Target, divalent-cation tolerance protein CutA from a Planctomycetota bacterium: MEKVMLCISTSPPDLAGQLARQLVEEALAACVNVLPGARSVYRWKGEIEEEAESLLLLKTAENRVDALESRLRQLHPHDCPEFIVLTVDGGSEEYLTWVLENSRSREEPRG

Starting antibody Fv, with heavy (HC) and light (LC) chains each numbered sequentially: VH: EVQLQQSGAELVKPGASVKLSCTASGFTIKKDVIHWVKQRPEQGLEWIGRIIPVFNYAKYDPKFQGKATITADTSSNTAYLQLSSLTSEDTAVYYCARRSKFLYWGQGTTLTVSS VL: DIVLTQSQKFMSTSVGDRVSVTCKASQNIWSSLAWYQQKPGQSPKALIYSASTRASGVPDRFTGSGSGTDFTLTISNVQSEDLAEYFCQQYENETTTFGGGTKLEIK

In silico complex, binder last:
Amino acid sequence: MEKVMLCISTSPPDLAGQLARQLVEEALAACVNVLPGARSVYRWKGEIEEEAESLLLLKTAENRVDALESRLRQLHPHDCPEFIVLTVDGGSEEYLTWVLENSRSREEPRG
Amino acid sequence: EVQLQQSGAELVKPGASVKLSCTASGFTIKKDVIHWVKQRPEQGLEWIGRIIPVFNYAKYDPKFQGKATITADTSSNTAYLQLSSLTSEDTAVYYCARRSKFLYWGQGTTLTVSS
Amino acid sequence: DIVLTQSQKFMSTSVGDRVSVTCKASQNIWSSLAWYQQKPGQSPKALIYSASTRASGVPDRFTGSGSGTDFTLTISNVQSEDLAEYFCQQYENETTTFGGGTKLEIK
């Protein structure tokens, strides 16, 4: 019944690797894929802006999504960083179990 | 507005160490990235490294490992470049810059290592 | 290590001409390339970022093009104040490198 979520965010290229490392170290995500070469195009204060960024794919348990988003806000240079959540409807049972095991809160010890 | 103000020119002896500063205004360095760049006369621009202050994490070009130490003090909104065991090869202008693309450069600090 | 090569170290032109400065990356950097102008005695100034986006205040006679490994800075209608050295920079990941520079002389 526990669900795995795929979260999507972006980061400046010089920050992305360390941001990903930190979120995994804190068990807020089991895995973060850092994909370079994104060209972000958006409207900002009436102008079309374009930025080179890295795309972040974050895999975590459903019950960790709120904590993940909160922590991302604390660490990300933007006031409102991109954060989109998708439900994982299926996949490798072994992989999905691994994601759930590696995104557990540190405040929930075995015992 | 964003500005990076660097410390003044330095004249130092070979073998000494020096610590250069870069103070930001118009933004907070804590959640940002500060880069350092070296330029010698008739030489191109050489990236030294950068710091991500919120992580207290610096990464360096291999050529500057052991030579350079980059730190930050978020309470003073200032990044630092320390250079050790100075030689004449360290005589250069040193710049700080904000983020991956360098829209904002400091004014540069001239370091002279006199033989 | 991503190496950026600016094959022309020096270029000479006249006011009103059109010139192109090239930069070749040793591997795919998508559009993570910037161009800088440095006049004697000054800090570098950003001209172009994301391969083709002009920085604020840069005249429209400066254009950037390319993606992947091959990039060009084009200066149309060259002006006397364009006497400078031009550098490319890649910022594809957590590290960055610069091209060796191209000095533009105006007759």

All structures and binding effects described here are computed predictions, not measurements.

## HC F55L

HC F55, in CDR-H2, lies against the target's helical residues L15, Q18, Q22 and L75, as well as L19. Variant F55L is predicted to be affinity-enhancing and becomes the baseline. Leucine keeps Q18, Q22 and L75 while giving up L15 and L19. Since it touches less, the benefit may come from a branched side chain fitting these helices more comfortably than a flat ring.

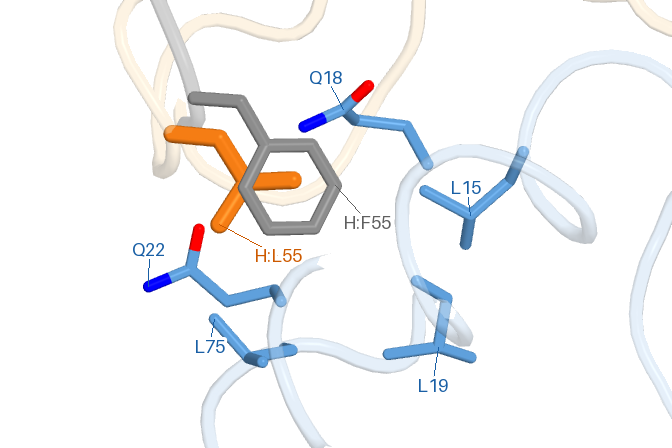
HC F55L beside target L15, Q18, L19, Q22 and L75, with the old side chain gray, the new one orange and target residues blue. The close-ups each come from a single predicted structure, whose polar contacts are dashed; the text follows the consensus of the predictions, so the two can differ.

## HC L55T, LC S50L and LC E94D

HC L55 covers target Q18, Q22 and L75. LC S50, in CDR-L2, hydrogen-bonds to target R39 and the A52 backbone, and LC E94 only grazes P13, D14 and Q18. The predicted call is little change in binding, so the baseline stays.

Threonine hardly reaches the helices, and LC L50 trades hydrogen bonds for packing on target R39 and E50 through A52. LC D94 rests against target D14. Gains and losses may cancel.

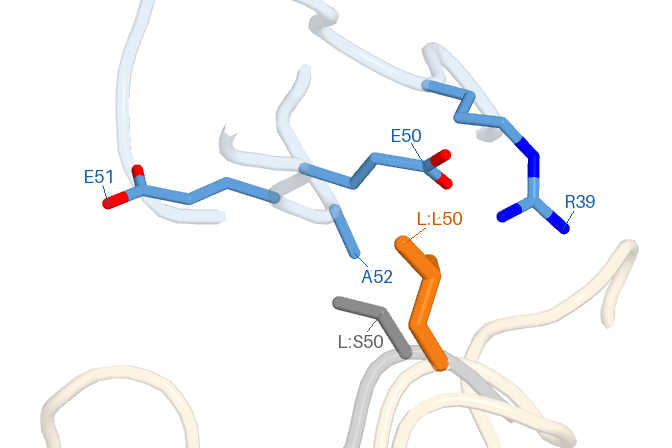
LC S50L beside target R39, E50, E51 and A52.

## LC W30F and LC Y91G

LC W30, in CDR-L1, sits on the target loop at P36 and G37, while LC Y91, in CDR-L3, leans on target A52. For this variant, we'd expect stronger binding than the baseline's, and both mutations carry forward.

Phenylalanine preserves the loop contact, and LC G91 makes a backbone-to-backbone hydrogen bond with target D14. That aspartate loses HC V33 and HC H35 but gains a salt bridge from HC R99. Removing the tyrosine may let D14 settle differently, though neither mutation is tested alone.

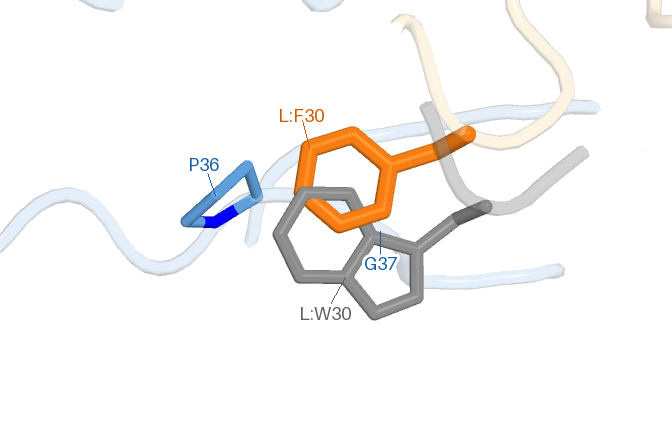
LC W30F beside target P36 and G37.

## HC F102Y and LC T53S

HC F102, in CDR-H3, has no consistent target contact. LC T53, in CDR-L2, hydrogen-bonds to the backbone of target E50. The pair is predicted to be affinity-enhancing and joins the baseline. Serine keeps the same bond and tyrosine still makes no lasting contact, so the contacts leave this gain unexplained.

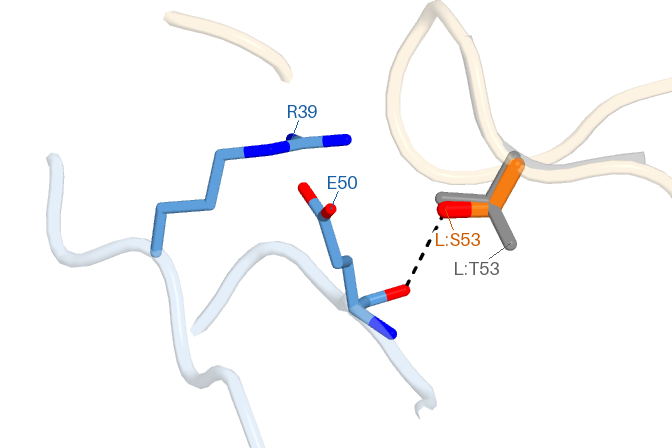
LC T53S beside target R39 and E50.

## HC Y57N and LC F30L

HC Y57, in CDR-H2, rests on target Q18, and LC F30 covers target P36 and G37. The prediction here is reduced binding, and neither mutation is kept.

Asparagine still meets Q18, but leucine only brushes the loop. Proline and glycine offer a shallow surface that plausibly suits a broad ring better. HC R50 and HC R99 also lose their bonds to target D14, so the cost may be spread across the interface.

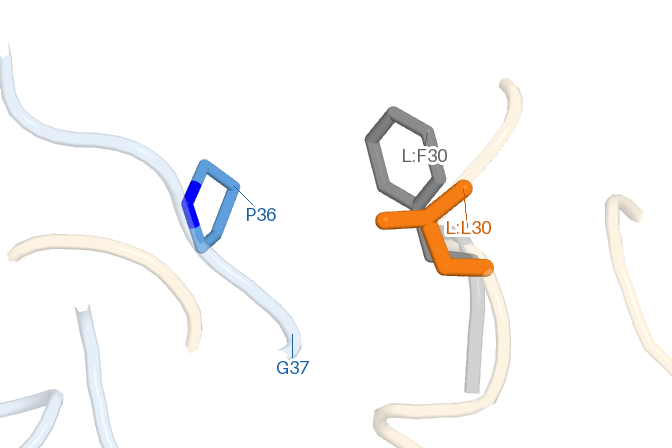
LC F30L beside target P36 and G37, with the old binder overlaid on the new pose.

## LC G91E and LC E94N

LC G91 bonds to target D14 backbone to backbone, and in the current baseline LC E94 forms a salt bridge with target R21. We'd expect this variant to bind far more weakly, so it is dropped.

LC E91 loses the backbone bond and presses its negative charge close to D14. Neutral LC N94 gives up R21, and the bridge from HC K101 to target E51 also goes. Crowding at D14 and the lost charge pairs could each contribute.

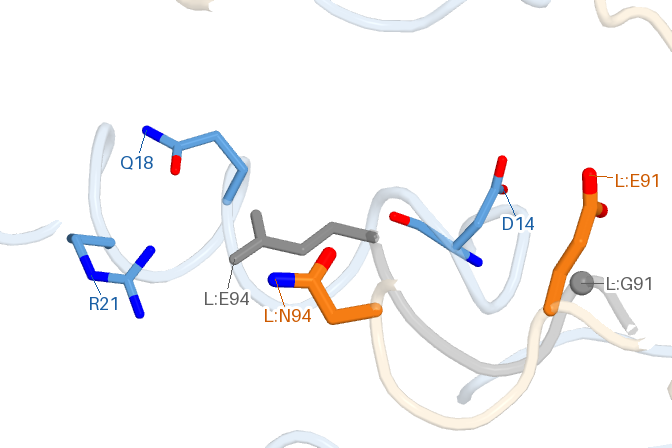
LC G91E and LC E94N beside target D14, Q18 and R21.

## LC S52Y and LC S53R

These CDR-L2 serines hydrogen-bond to the target's strands, LC S52 to R39 and LC S53 to the E50 backbone. The variant is predicted to be affinity-lowering, leaving the baseline unchanged.

Tyrosine bonds to both R39 and E50, while arginine forms a salt bridge with E50 and reaches the target's I48 backbone. However, LC S50 loses its bond to R39 and its packing on target A52, and HC K101 loses target Y42. The larger side chains probably disturb a close fit worth more than their new contacts.

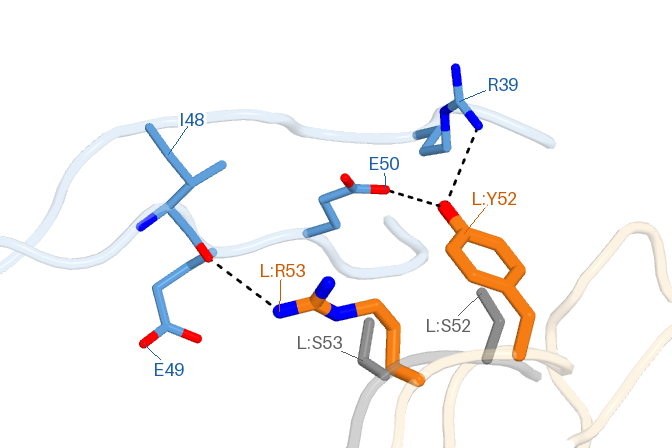
LC S52Y and LC S53R beside target R39, I48, E49 and E50.

## HC Y57H, LC Y49M and LC N93L

HC Y57 contacts target Q18, framework residue LC Y49 skims target E49 through E51, and LC N93 lightly touches target D14. The predicted call is weaker binding, and all three are set aside.

Histidine adds a hydrogen bond to Q18, methionine packs against E50, and leucine remains peripheral. Meanwhile, hydrogen bonds disappear between HC K31 and target H76, HC R50 and target D14, and HC K101 and target Y42. These indirect losses may outweigh the local gains.

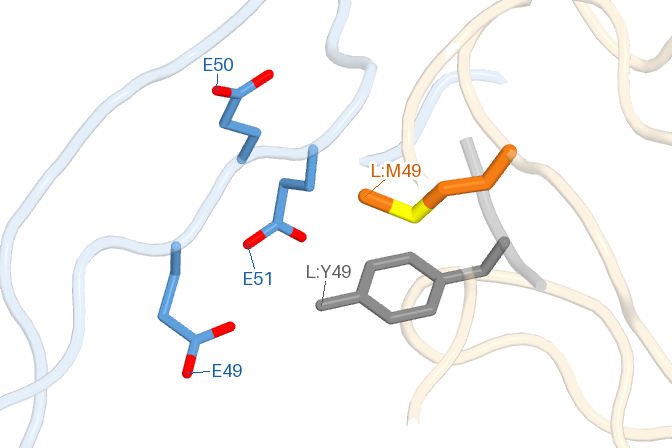
LC Y49M beside target E49, E50 and E51.

## HC R50W and LC S50R

HC R50, in CDR-H2, hydrogen-bonds to the backbone of target D14. LC S50 nestles against target E51 and A52, bonding to R39 and the A52 backbone. Expected binding is far weaker than the baseline's, and the variant is discarded.

Tryptophan scarcely touches D14. The new arginine pairs with target E49 and bonds to the E50 backbone, but serine's bonds are gone, and HC K101 loses its bonds to target Y42 and E51. Matching the strand's negative charge apparently cannot make up for disruption at both sites.

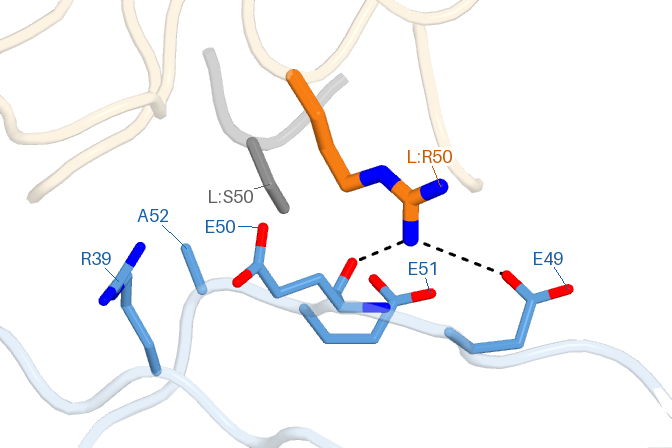
LC S50R beside target R39 and E49 through A52.

## LC S32A, LC G91D and LC N93T

LC S32 grazes target P13 and A52, LC G91 holds the backbone bond to target D14, and LC N93 just reaches D14. This variant is predicted to be affinity-enhancing and becomes the baseline.

Alanine and threonine remain marginal contacts. LC D91 keeps the backbone bond despite bringing a like charge near D14, and HC K101 loses its bridge to target E51. These contacts do not explain the gain. The contrast with G91E does suggest that keeping the backbone bond matters more than avoiding negative charge.

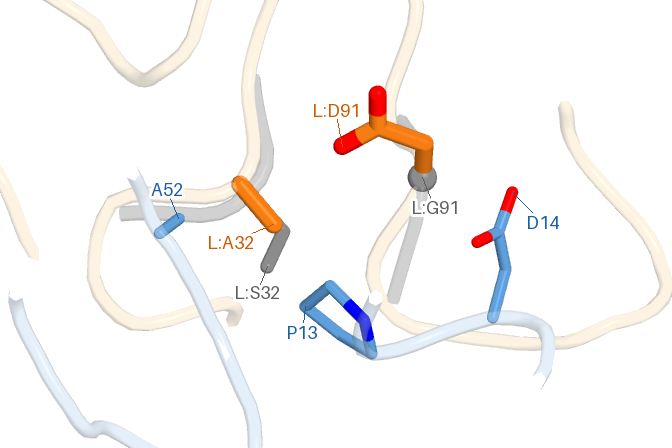
LC G91D and LC S32A beside target P13, D14 and A52.

## HC R99Q and HC L103M

In CDR-H3, HC R99 forms a salt bridge with target D14, while HC L103 has no regular contact. The predicted effect is reduced binding, so the baseline stands.

Glutamine hardly touches D14, and methionine makes no stable contact. HC R50 takes up a bridge to D14, and HC K101 regains its bridge to target E51, yet this seems not to replace the missing arginine.

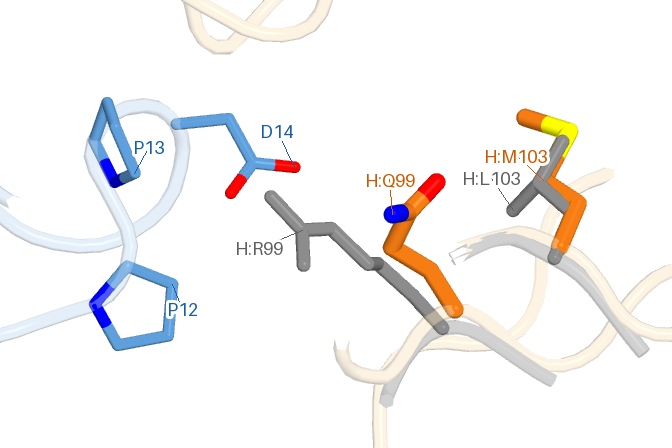
HC R99Q and HC L103M near target P12, P13 and D14.

## HC Y57H and LC S53Y

HC Y57 lies on target Q18, and LC S53 bonds to the target's E50 backbone. We'd expect much weaker binding than the baseline's, and neither mutation is retained.

Histidine still packs on Q18, and the new tyrosine hydrogen-bonds to target R39 and E50. Bonds are lost from HC K31 to target H78, HC R50 to target D14, and LC Y49 to target E49. Bulk at LC 53 may again shift the fit, although histidine could share the blame.

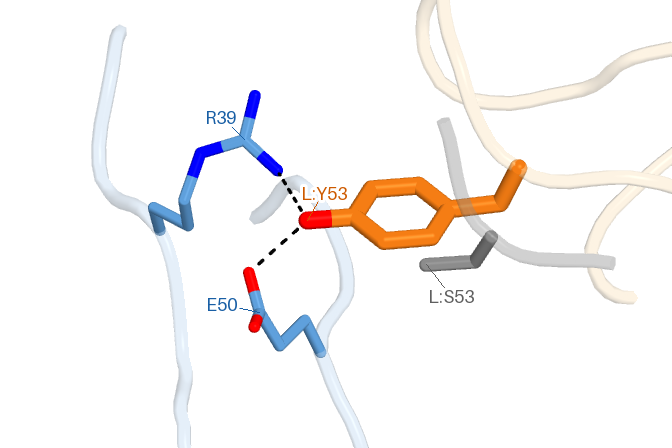
LC S53Y beside target R39 and E50.

## HC R99Y

This mutation changes only the arginine that pairs with target D14. Variant R99Y is predicted to be strongly affinity-lowering and is not kept. Tyrosine packs on target P12 but cannot supply the salt bridge, and HC K31 loses its contacts with target Q74 and H78. This is the clearest evidence for arginine here, probably because of its positive charge.

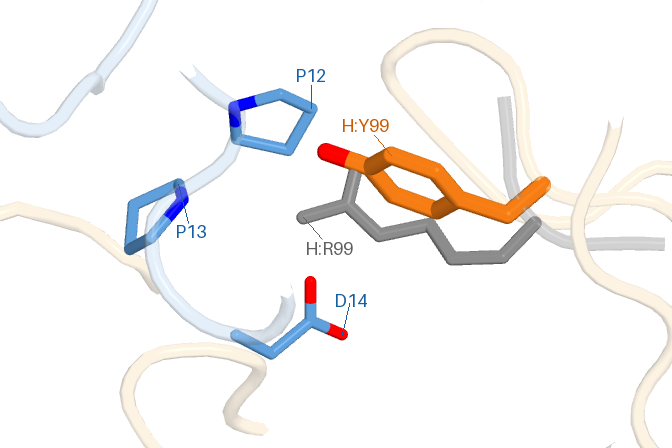
HC R99Y beside target P12, P13 and D14.

## HC V54I and LC F30V

HC V54, in CDR-H2, touches target L75, while LC F30 spans target P36 and G37. The predicted call is sharply reduced binding, so the baseline holds.

Isoleucine retains L75, but valine reaches only G37. LC S52 and LC Y49 lose their bonds to target R39 and E49, and HC K31 loses target H78. As with F30L, removing the ring is a plausible cause, though it is not isolated.

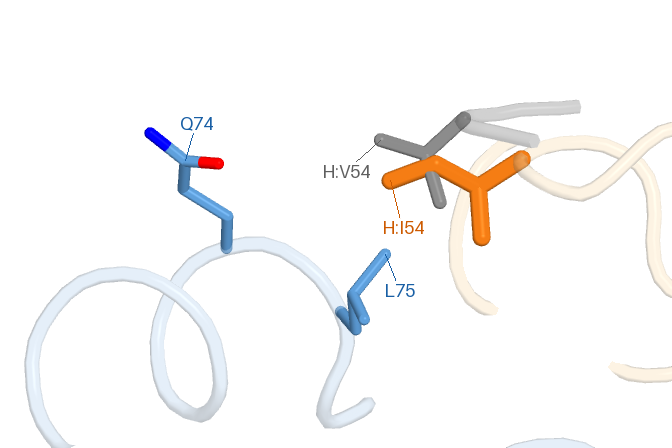
HC V54I beside target Q74 and L75.

## HC K31D and HC R99L

HC K31, in CDR-H1, hydrogen-bonds to the backbones of target R73, H76 and H78 and packs on Q74. HC R99 bridges to target D14. For this variant, we'd expect far weaker binding, and it is dropped.

Aspartate only brushes H76 through H78, and leucine has no sustained contact. Lysine's long, positive side chain suits backbone carbonyls at a helix end, where a short acid cannot donate the same bonds. Both losses probably matter, despite new bridges from HC R50 to D14 and HC K101 to target E51.

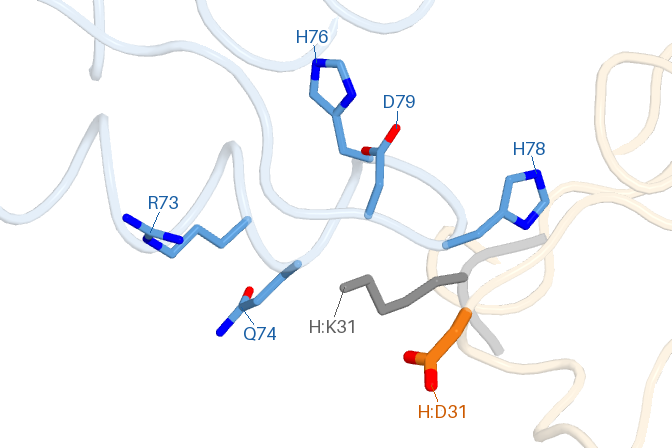
HC K31D beside target R73, Q74, H76, H78 and D79.

## What CutA wants from a binder

The best design overall has this sequence: VH: EVQLQQSGAELVKPGASVKLSCTASGFTIKKDVIHWVKQRPEQGLEWIGRIIPVLNYAKYDPKFQGKATITADTSSNTAYLQLSSLTSEDTAVYYCARRSKYLYWGQGTTLTVSS VL: DIVLTQSQKFMSTSVGDRVSVTCKASQNIFSALAWYQQKPGQSPKALIYSASSRASGVPDRFTGSGSGTDFTLTISNVQSEDLAEYFCQQDETETTTFGGGTKLEIK

It carries HC F55L and F102Y with LC W30F, S32A, T53S, Y91D and N93T. Its interface is confidently modelled, and its predicted binding is far stronger than the starting antibody's.

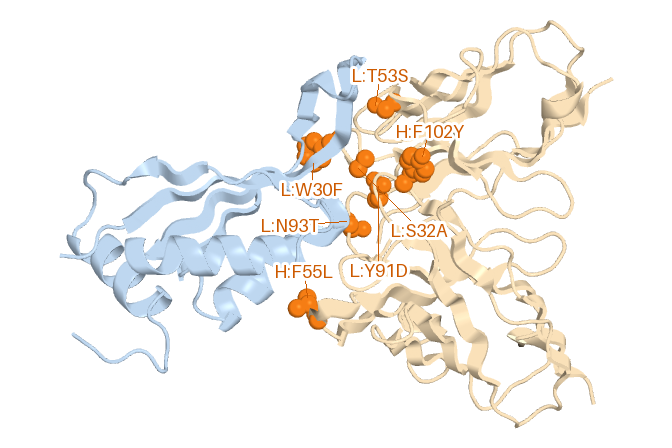
The final complex, with the target pale blue, the binder pale orange and side chains that differ from the start as orange spheres.

The predictions favor surrounding target D14 with a salt bridge from HC R99 and backbone-directed hydrogen bonds from HC R50 and LC 91, where glycine or aspartate fits. They also favor HC K31 against the target backbone around H76, and LC E94 opposite target R21.

For packing, they favor leucine at HC 55 against target Q18, Q22 and L75, tyrosine at HC 57 on Q18, and an aromatic ring at LC 30 over P36 and G37. Along the target strands bearing R39 and E49 through A52, they favor small hydrogen-bonding serines at LC 50, 52 and 53, supported by LC Y49 and HC K101.

The changes to avoid, according to these predictions, are removing the HC arginines or HC K31, shrinking LC 30 to an aliphatic residue, placing glutamate at LC 91, and putting arginine or tyrosine in place of the CDR-L2 serines. Most of these preferences come from combined mutations, so only HC L55 and HC R99 have support from single changes.